Designing a nanobody against a farnesol dehydrogenase-like protein

The target is a farnesol dehydrogenase-like protein from Calyptratae.

Target sequence: MERWTNKIAVVTGASAGIGAATCKSLAEKGMIVVGLARRVETMESQTRPLIAKEFQRNFYTHKCDVSDEKSVKTAFAWIVKNFGGVDVLVNNAGIAKTGRIVDADESMLRDTININVLGVV

Starting nanobody: QVQLVESGGRLVQTGGSLRLSCAASGDTFSNLAMGWFRQAPGKEREFVAAIIVIFDDTYYADSVAGRFTISRDNAKNTVALQMNSLKPEDTAIYYCAAERLSGTAFTALYWGQGTQVTVSS

Predicted complex (target, then binder):
């Protein structure tokens, strides 16, 4: 069994671009992947179809606006409730606007995450 | 913090080829998902290609599939974009971007400064 199988990955910014590609790659390695983006519909229409059919069941979506502390807390509470925790956090939010560090620093995400440094290498 | 430096943009003729390079530093290279975006005048930044460095998994936008190839060089900590069969529509500023596959803080994508590609008729 690959060391990735059944690990829980959360990918922010998951509806397009590098985030969507990451979701595909991790889900196809057997990880359970929770995609977070502002629009769930976009992830369902654009990210899920990228994933090979036999692995699409490993992909879950939840609405999350990472600039909104309540949205983040709600999304991560849902993740902890449904999956027990997070093994990997891929932070792909804030997208095209370099330098939005202040917005990200106000996030409460680190209060809900217990991340091991990946044993992926 | 991850730092990205692009190079290689220049003027080329329609049908020509060009290779862009992006050097990454500030994290373990295999801990990155990296990609290229481009922005033409008056348009929004759009996804071009991504590579999940640890797996060498690659993904392409439909508009460039079959013409562009993204690759990694683990020895140099670089990602390259080989662009073939260039069209005037490929004219844009090309940006390298990266995300960490694991982290404990929520940050935006890391972005380079961009490199201009101009494809003349």
């Amino acid at each position: 069994m690959e060391r990735w199988t059944n690990k829980i990955a959360v990918v922010t910014g998951a509806s397009a671009g590098i985030g969507a590609a990451t979701c595909k790659s991790l889900a196809e390695k057997g990880m359970i992947v929770v995609g977070l983006a502002r629009r769930v519909e976009t992830m369902e229409s654009q990210t899920r179809p990228l994933i090979a059919k036999e692995f699409q069941r490993n992909f879950y979506t939840h609405k999350c606006d990472v600039s909104d502390e309540k949205s983040v807390k709600t999304a991560f509470a849902w993740i902890v409730k449904n999956f027990g925790g997070v093994d990997v956090l891929v932070n792909n939010a804030g997208i095209a606007k370099t330098g939005r560090i202040v917005d990200a620093d106000e996030s409460m995400l680190r209060d809900t995450i217990n991340i091991n440094v990946l044993g992926v290498v | 913090q991850v730092q990205l430096v692009e190079s290689g943009g220049r003027l080329v003729q329609t049908g020509g080829s060009l290779r862009l390079s992006c050097a990454a530093s500030g994290d373990t290279f295999s801990n990155l998902a990296m990609g290229w975006f481009r922005q033409a005048p008056g348009k929004e930044r759009e996804f071009v290609a991504a590579i999940i460095v640890i797996f060498d998994d690659t993904y392409y936008a439909d508009s460039v599939a079959g013409r562009f190839t993204i690759s990694r060089d683990n020895a140099k900590n670089t990602v390259a974009l080989q662009m073939n069969s260039l069209k005037p529509e490929d004219t844009a500023i090309y940006y390298c971007a990266a995300e960490r596959l694991s982290g404990t803080a929520f940050t935006a994508l890391y972005w380079g400064q961009g490199t201009q590609v101009t494809v003349s008729s």

All structures and binding outcomes here are computed rather than measured.

The first mutant combines p.Ser30Asp in the binder's CDR1 with p.Ala108Gly in CDR3. Ser30 has no steady contact, and Ala108 grazes target Ala93 and Lys97. Checked in silico, the pair looks like an upgrade and becomes the current lead. Asp30 brushes target Asn116, while Gly108 makes a backbone-to-backbone hydrogen bond with target Asn91. Losing a methyl group may let the loop approach more closely.

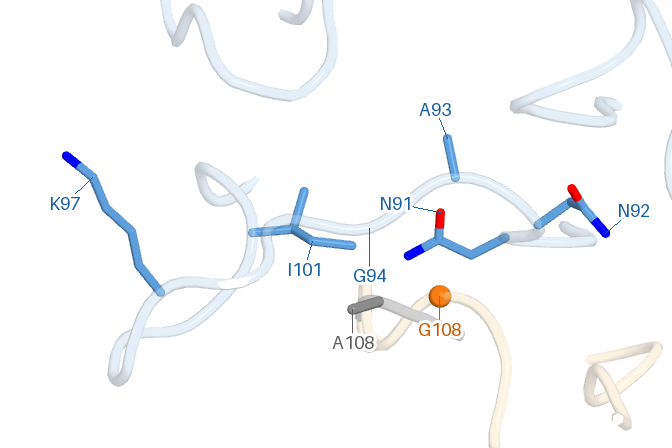
The change p.Ala108Gly near target Asn91 and Ala93, with the old side chain gray, the new residue orange and target residues blue. Throughout, dashed lines are the polar contacts of just the one model drawn; only those that persist from model to model count as bonds in the text.

Next, p.Asn31Asp in CDR1 accompanies p.Phe55Asp in CDR2. Asn31 grazes target Asn114 and Asn116, and Phe55 rests against target Trp4 and Lys29. The changes greatly weaken predicted binding and are dropped. No reliable pose emerges, but a short, charged aspartate is probably a poor substitute for a ring lying against tryptophan.

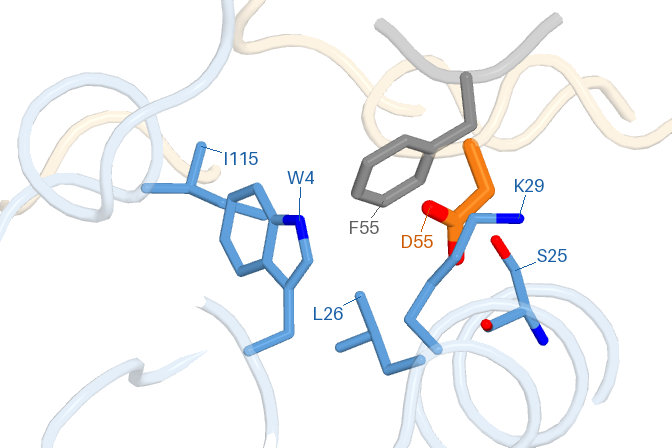
The change p.Phe55Asp on the earlier pose, near target Trp4 and Lys29.

In CDR3, p.Leu101Thr joins p.Gly108Leu. Leu101 lies against target Val90 and Ile115, and Gly108 bonds to target Asn91. This mutant shows sharply reduced predicted binding and is set aside. Its pose is uncertain; threonine may cover the hydrophobic pair poorly, or leucine at 108 may crowd the backbone.

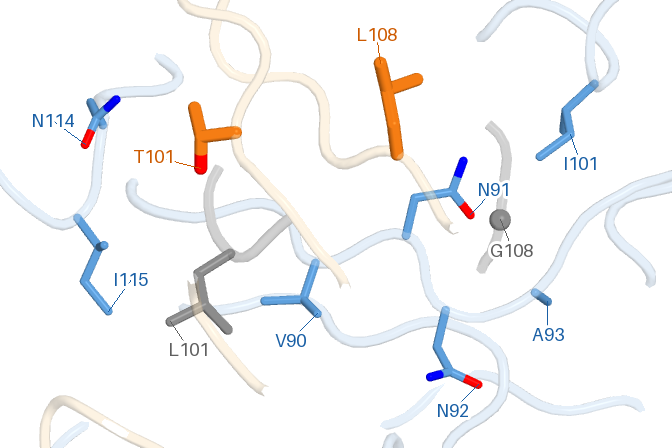
The changes p.Leu101Thr and p.Gly108Leu on the earlier pose, near target Val90, Asn91 and Ile115.

Now consider p.Asp57His in CDR2 with p.Phe106Ser in CDR3. Asp57 hydrogen-bonds to target Ser25 and forms a salt bridge with target Lys29, while Phe106 contacts target Phe76, Leu89 and Asn91. The pair makes for a far worse predicted binder, so the lead stands. The complex cannot be placed confidently, plausibly because both a charge pair and a hydrophobic side chain are gone.

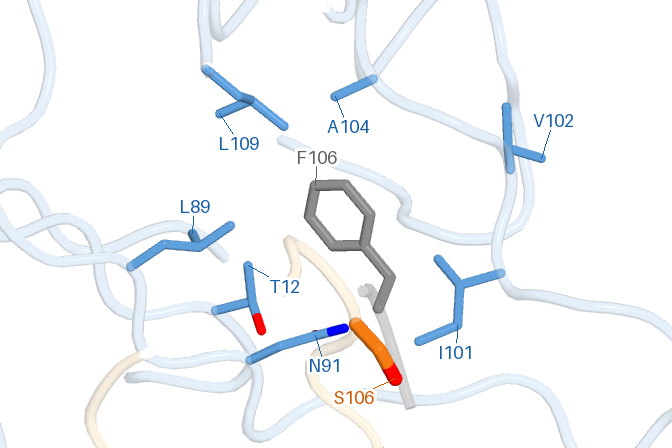
The change p.Phe106Ser on the earlier pose, near target Leu89 and Asn91.

Another mutant carries p.Asn31His and, in CDR3, p.Ser102Tyr. Asn31 skims target Asn114 and Asn116, and Ser102 hydrogen-bonds to that same Asn114. The modelled bond with the target is weaker than in the current lead, which stays. His31 only brushes target Asn116 and Val120, and Tyr102 only target Leu89. The ring apparently gains too little to repay the lost hydrogen bond.

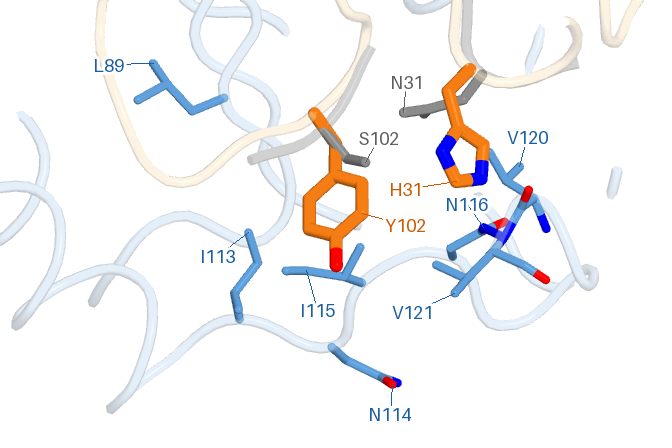
The changes p.Ser102Tyr and p.Asn31His near target Leu89, Asn114 and Asn116.

Within CDR3, p.Ser102Gly comes with p.Phe106Leu. Ser102 bonds to target Asn114, and Phe106 meets target Phe76, Leu89 and Asn91. The predicted grip tightens, and this mutant becomes the current lead. Gly102 pairs backbones with target Leu89, while Leu106 contacts target Val102 and hydrogen-bonds through its backbone to target Asn91. Binder Gly108 loses its own bond to Asn91. The loop seems to fit the target's strand better, though the credit cannot be divided between the changes.

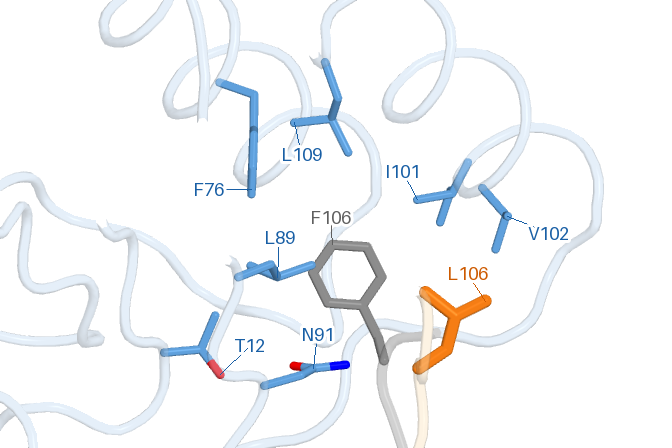
The change p.Phe106Leu near target Phe76, Leu89, Asn91 and Val102.

The changes p.Asp30Ser and p.Gly102Ser restore two starting residues. Asp30 grazes target Ile115 and Asn116, and Gly102 bonds to target Leu89. In silico this looks like a downgrade, and neither is kept. Ser30 has no steady contact, and Ser102 merely skims target Leu89 and Ile115. Since serine and tyrosine both lack the backbone bond, it may depend on glycine's flexibility.

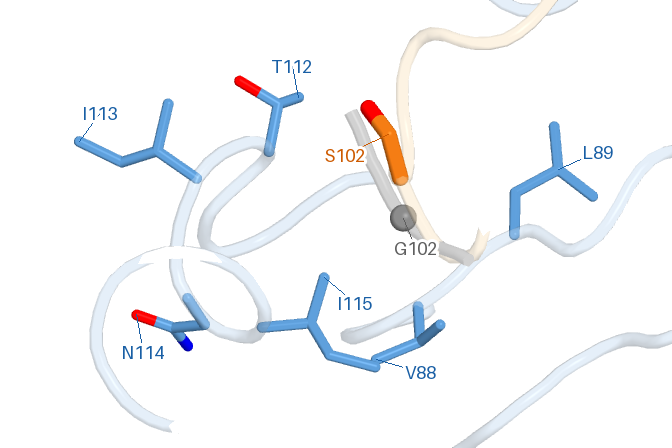
The change p.Gly102Ser near target Leu89 and Ile115.

Next come p.Phe55Leu and, in CDR3, p.Leu109Asn. Phe55 sits against target Trp4 and Lys29, while Leu109 rests on target Asn92 and shares a backbone hydrogen bond with it. The changes greatly weaken computed binding and are discarded. With no dependable pose, we can only infer that the ring at 55 or the nonpolar bulk at 109 matters.

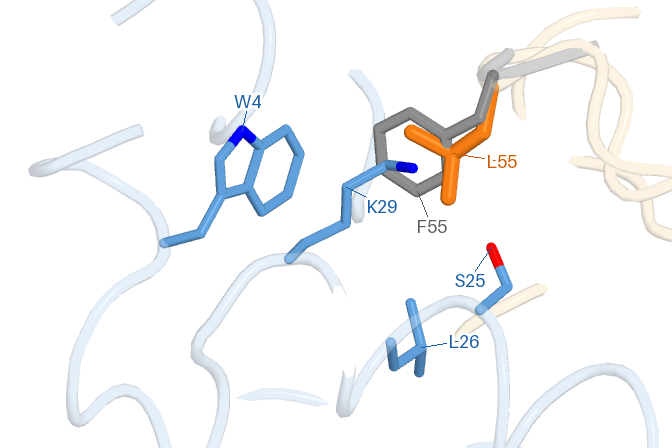
The change p.Phe55Leu on the earlier pose, near target Trp4 and Lys29.

Two small residues grow with p.Ala33Thr in CDR1 and p.Gly103Ala in CDR3. Ala33 lightly touches target Ile18 and Thr22, and Gly103 skims target Thr112 through Asn114. The mutant shows much reduced predicted binding and is dropped. Yet Thr33 meets target Ile18, Ala103 pairs backbones with target Leu89, and binder Ile52 and Phe55 gain target Ala21 and Leu26, respectively. These contacts do not explain the loss.

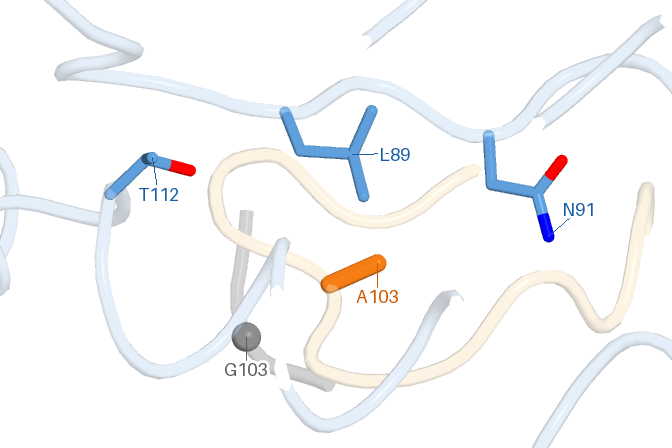
The change p.Gly103Ala near target Leu89, Asn91 and Thr112.

Take p.Leu101Ser with p.Leu106Met. Leu101 contacts target Val90 and Ile115, pairing backbones with the latter, and Leu106 engages target Asn91 and Val102. Together they make for a far worse modelled binder, leaving the lead in place. Ser101 only grazes target Val88 through Asn91, and Met106 keeps target Val102 but loses the hydrogen bond. Binder Leu32 picks up target Val90 and Ile115, apparently without making up the difference.

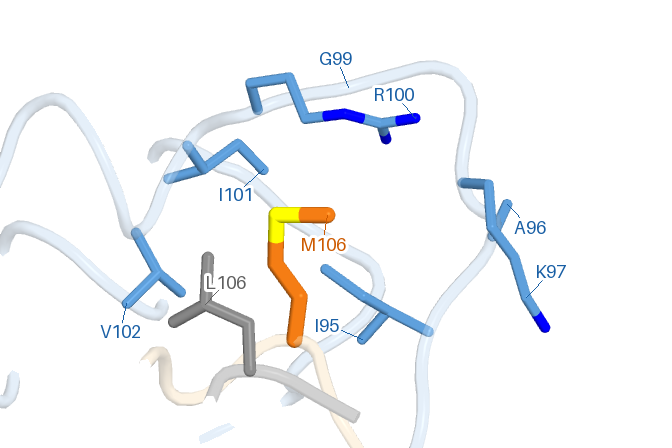
The change p.Leu106Met near target Ile101 and Val102, with the old binder laid onto the new pose.

The changes p.Thr107Val and p.Gly108Tyr alter CDR3 neighbors. Thr107 brushes target Asn91 and Gly94, and Gly108 skims target Asn91 through Gly94. The predicted bond is far weaker than in the current lead, which is retained. No trustworthy pose results; like leucine earlier, tyrosine may be too large for position 108.

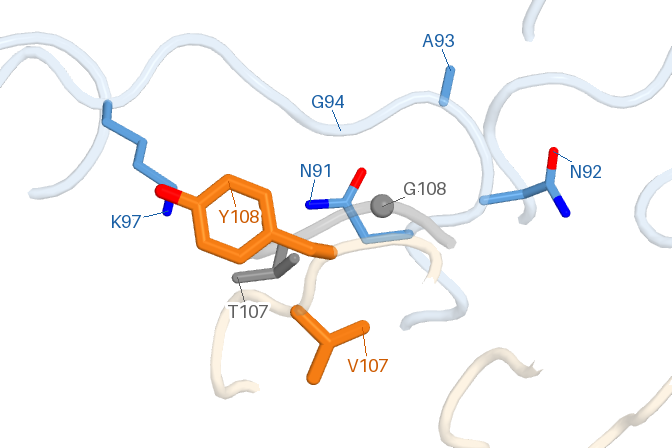
The changes p.Gly108Tyr and p.Thr107Val on the earlier pose, near target Asn91 through Gly94.

In the same loop, p.Ala105Pro accompanies p.Thr107Ser. Both old residues graze target Asn91, and Thr107 also reaches target Gly94. The computed grip loosens greatly, and the pair is dropped. Pro105 meets target Leu89 and Leu109, and Ser107 brushes target Asn91, but the pose shifts. Binder Glu99 loses its hydrogen bond to target Asn92, and binder Leu101 its packing against target Ile115. Proline's rigidity may pull the loop out of line.

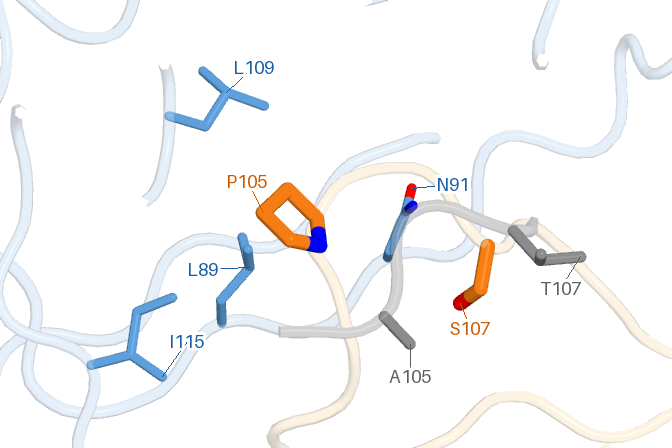
The changes p.Ala105Pro and p.Thr107Ser near target Leu89, Asn91 and Leu109, with the old binder laid onto the new pose.

Now p.Asp30Met joins p.Tyr59Trp in CDR2. Asp30 skims target Ile115 and Asn116, and Tyr59 lies against target Ala21. In silico this looks like a large downgrade, so the lead stays. Met30 has no steady contact, Trp59 covers target Ala21 and Lys24, and binder Phe55 and Leu106 gain target Met1 and Ile101, respectively. Nothing here accounts for so large a fall.

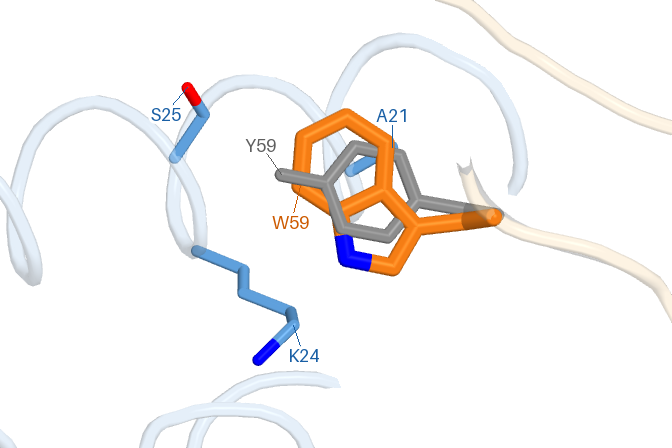
The change p.Tyr59Trp near target Ala21, Lys24 and Ser25.

Two threonines enter with p.Asn31Thr and p.Leu109Thr. Asn31 grazes target Asn114 through Asn116, and binder Leu109 lies against and bonds to target Asn92. The changes greatly weaken predicted binding and are not kept. Thr31 has no steady contact, while Thr109 hydrogen-bonds to the backbone of target Asn92. The pose shifts, with binder Glu99 losing target Thr22 and Val90, and binder Leu101 its packing against target Ile115. Those indirect losses may be the main cost.

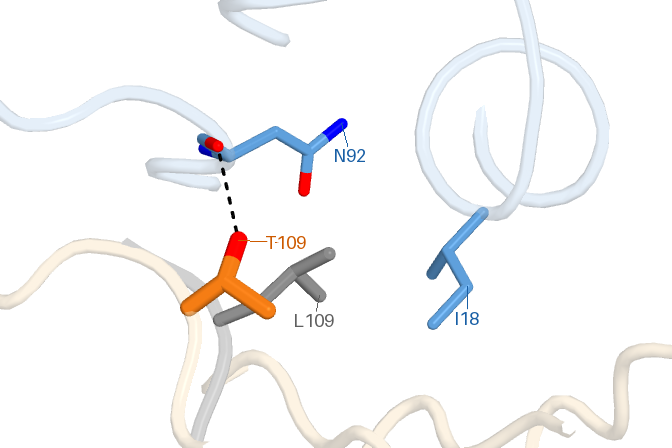
The change p.Leu109Thr near target Ile18 and Asn92.

Consider p.Ile54Leu in CDR2 with p.Thr107Pro. Ile54 lightly touches target Ile115 and Asn116, as Thr107 does target Asn91 and Gly94. The mutant shows reduced predicted binding and is set aside. Leu54 now meets target Trp4, Pro107 keeps the same light contacts, and binder Leu106 gains target Thr98. The contacts leave the decline unexplained.

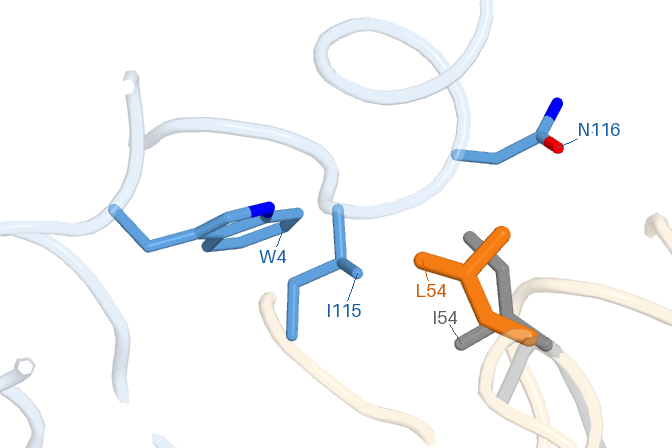
The change p.Ile54Leu near target Trp4, Ile115 and Asn116.

Another mutant pairs p.Asn31Ser with p.Glu99Gln in CDR3. Asn31 skims target Asn114 through Asn116, while Glu99 contacts target Ile18 and Val90 and hydrogen-bonds to target Thr22 and Asn92. This makes for a far worse predicted binder, and the lead stands. In a shifted pose, Ser31 has no steady contact, and Gln99 holds target Val90 and Asn92 but loses Ile18 and Thr22. Binder Leu101 also loses its packing against target Ile115. A neutral amide may not reproduce the carboxylate's hydrogen bonding.

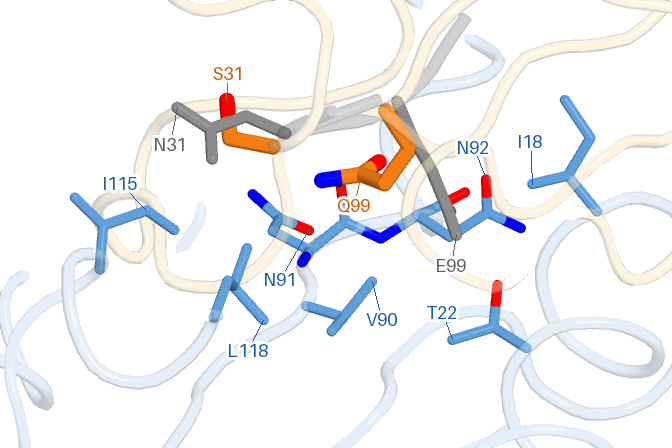
The changes p.Glu99Gln and p.Asn31Ser near target Thr22, Val90, Asn92 and Ile115.

The best design overall is the sixth mutant, carrying p.Ser30Asp, p.Ser102Gly, p.Phe106Leu and p.Ala108Gly. It is predicted to bind far better than the start, with a confidently modelled interface.

Final nanobody: QVQLVESGGRLVQTGGSLRLSCAASGDTFDNLAMGWFRQAPGKEREFVAAIIVIFDDTYYADSVAGRFTISRDNAKNTVALQMNSLKPEDTAIYYCAAERLGGTALTGLYWGQGTQVTVSS

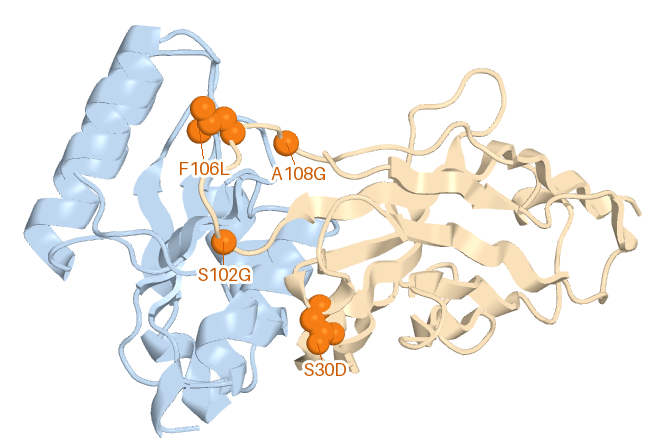
The final complex, with the target pale blue, the binder pale orange and side chains that differ from the start as orange spheres.

Because changes always come in pairs, preferences at single positions are inferences. The predictions favor a CDR3 that hydrogen-bonds through its backbone to target Leu89, Asn91, Asn92 and Ile115. In the binder, that means glycines at 102 and 108 for a close approach, leucines at 101, 106 and 109 for packing, and glutamate at 99 to link target Thr22 and Asn92.

Along the target's helices, they favor an aromatic binder Phe55 against target Trp4 and an acidic binder Asp57 beside target Ser25 and Lys29. Binder Phe37, Phe47, Ala50 and Ile52 add nonpolar contacts but are untested, and aspartate seems preferred at binder position 30. The predictions argue against bulk at binder positions 102 and 108, small polar replacements for the three leucines, and proline at 105 or 107. Extra contacts alone do not ensure better predicted binding, especially when the pose shifts and binder Glu99 and Leu101 lose their partners.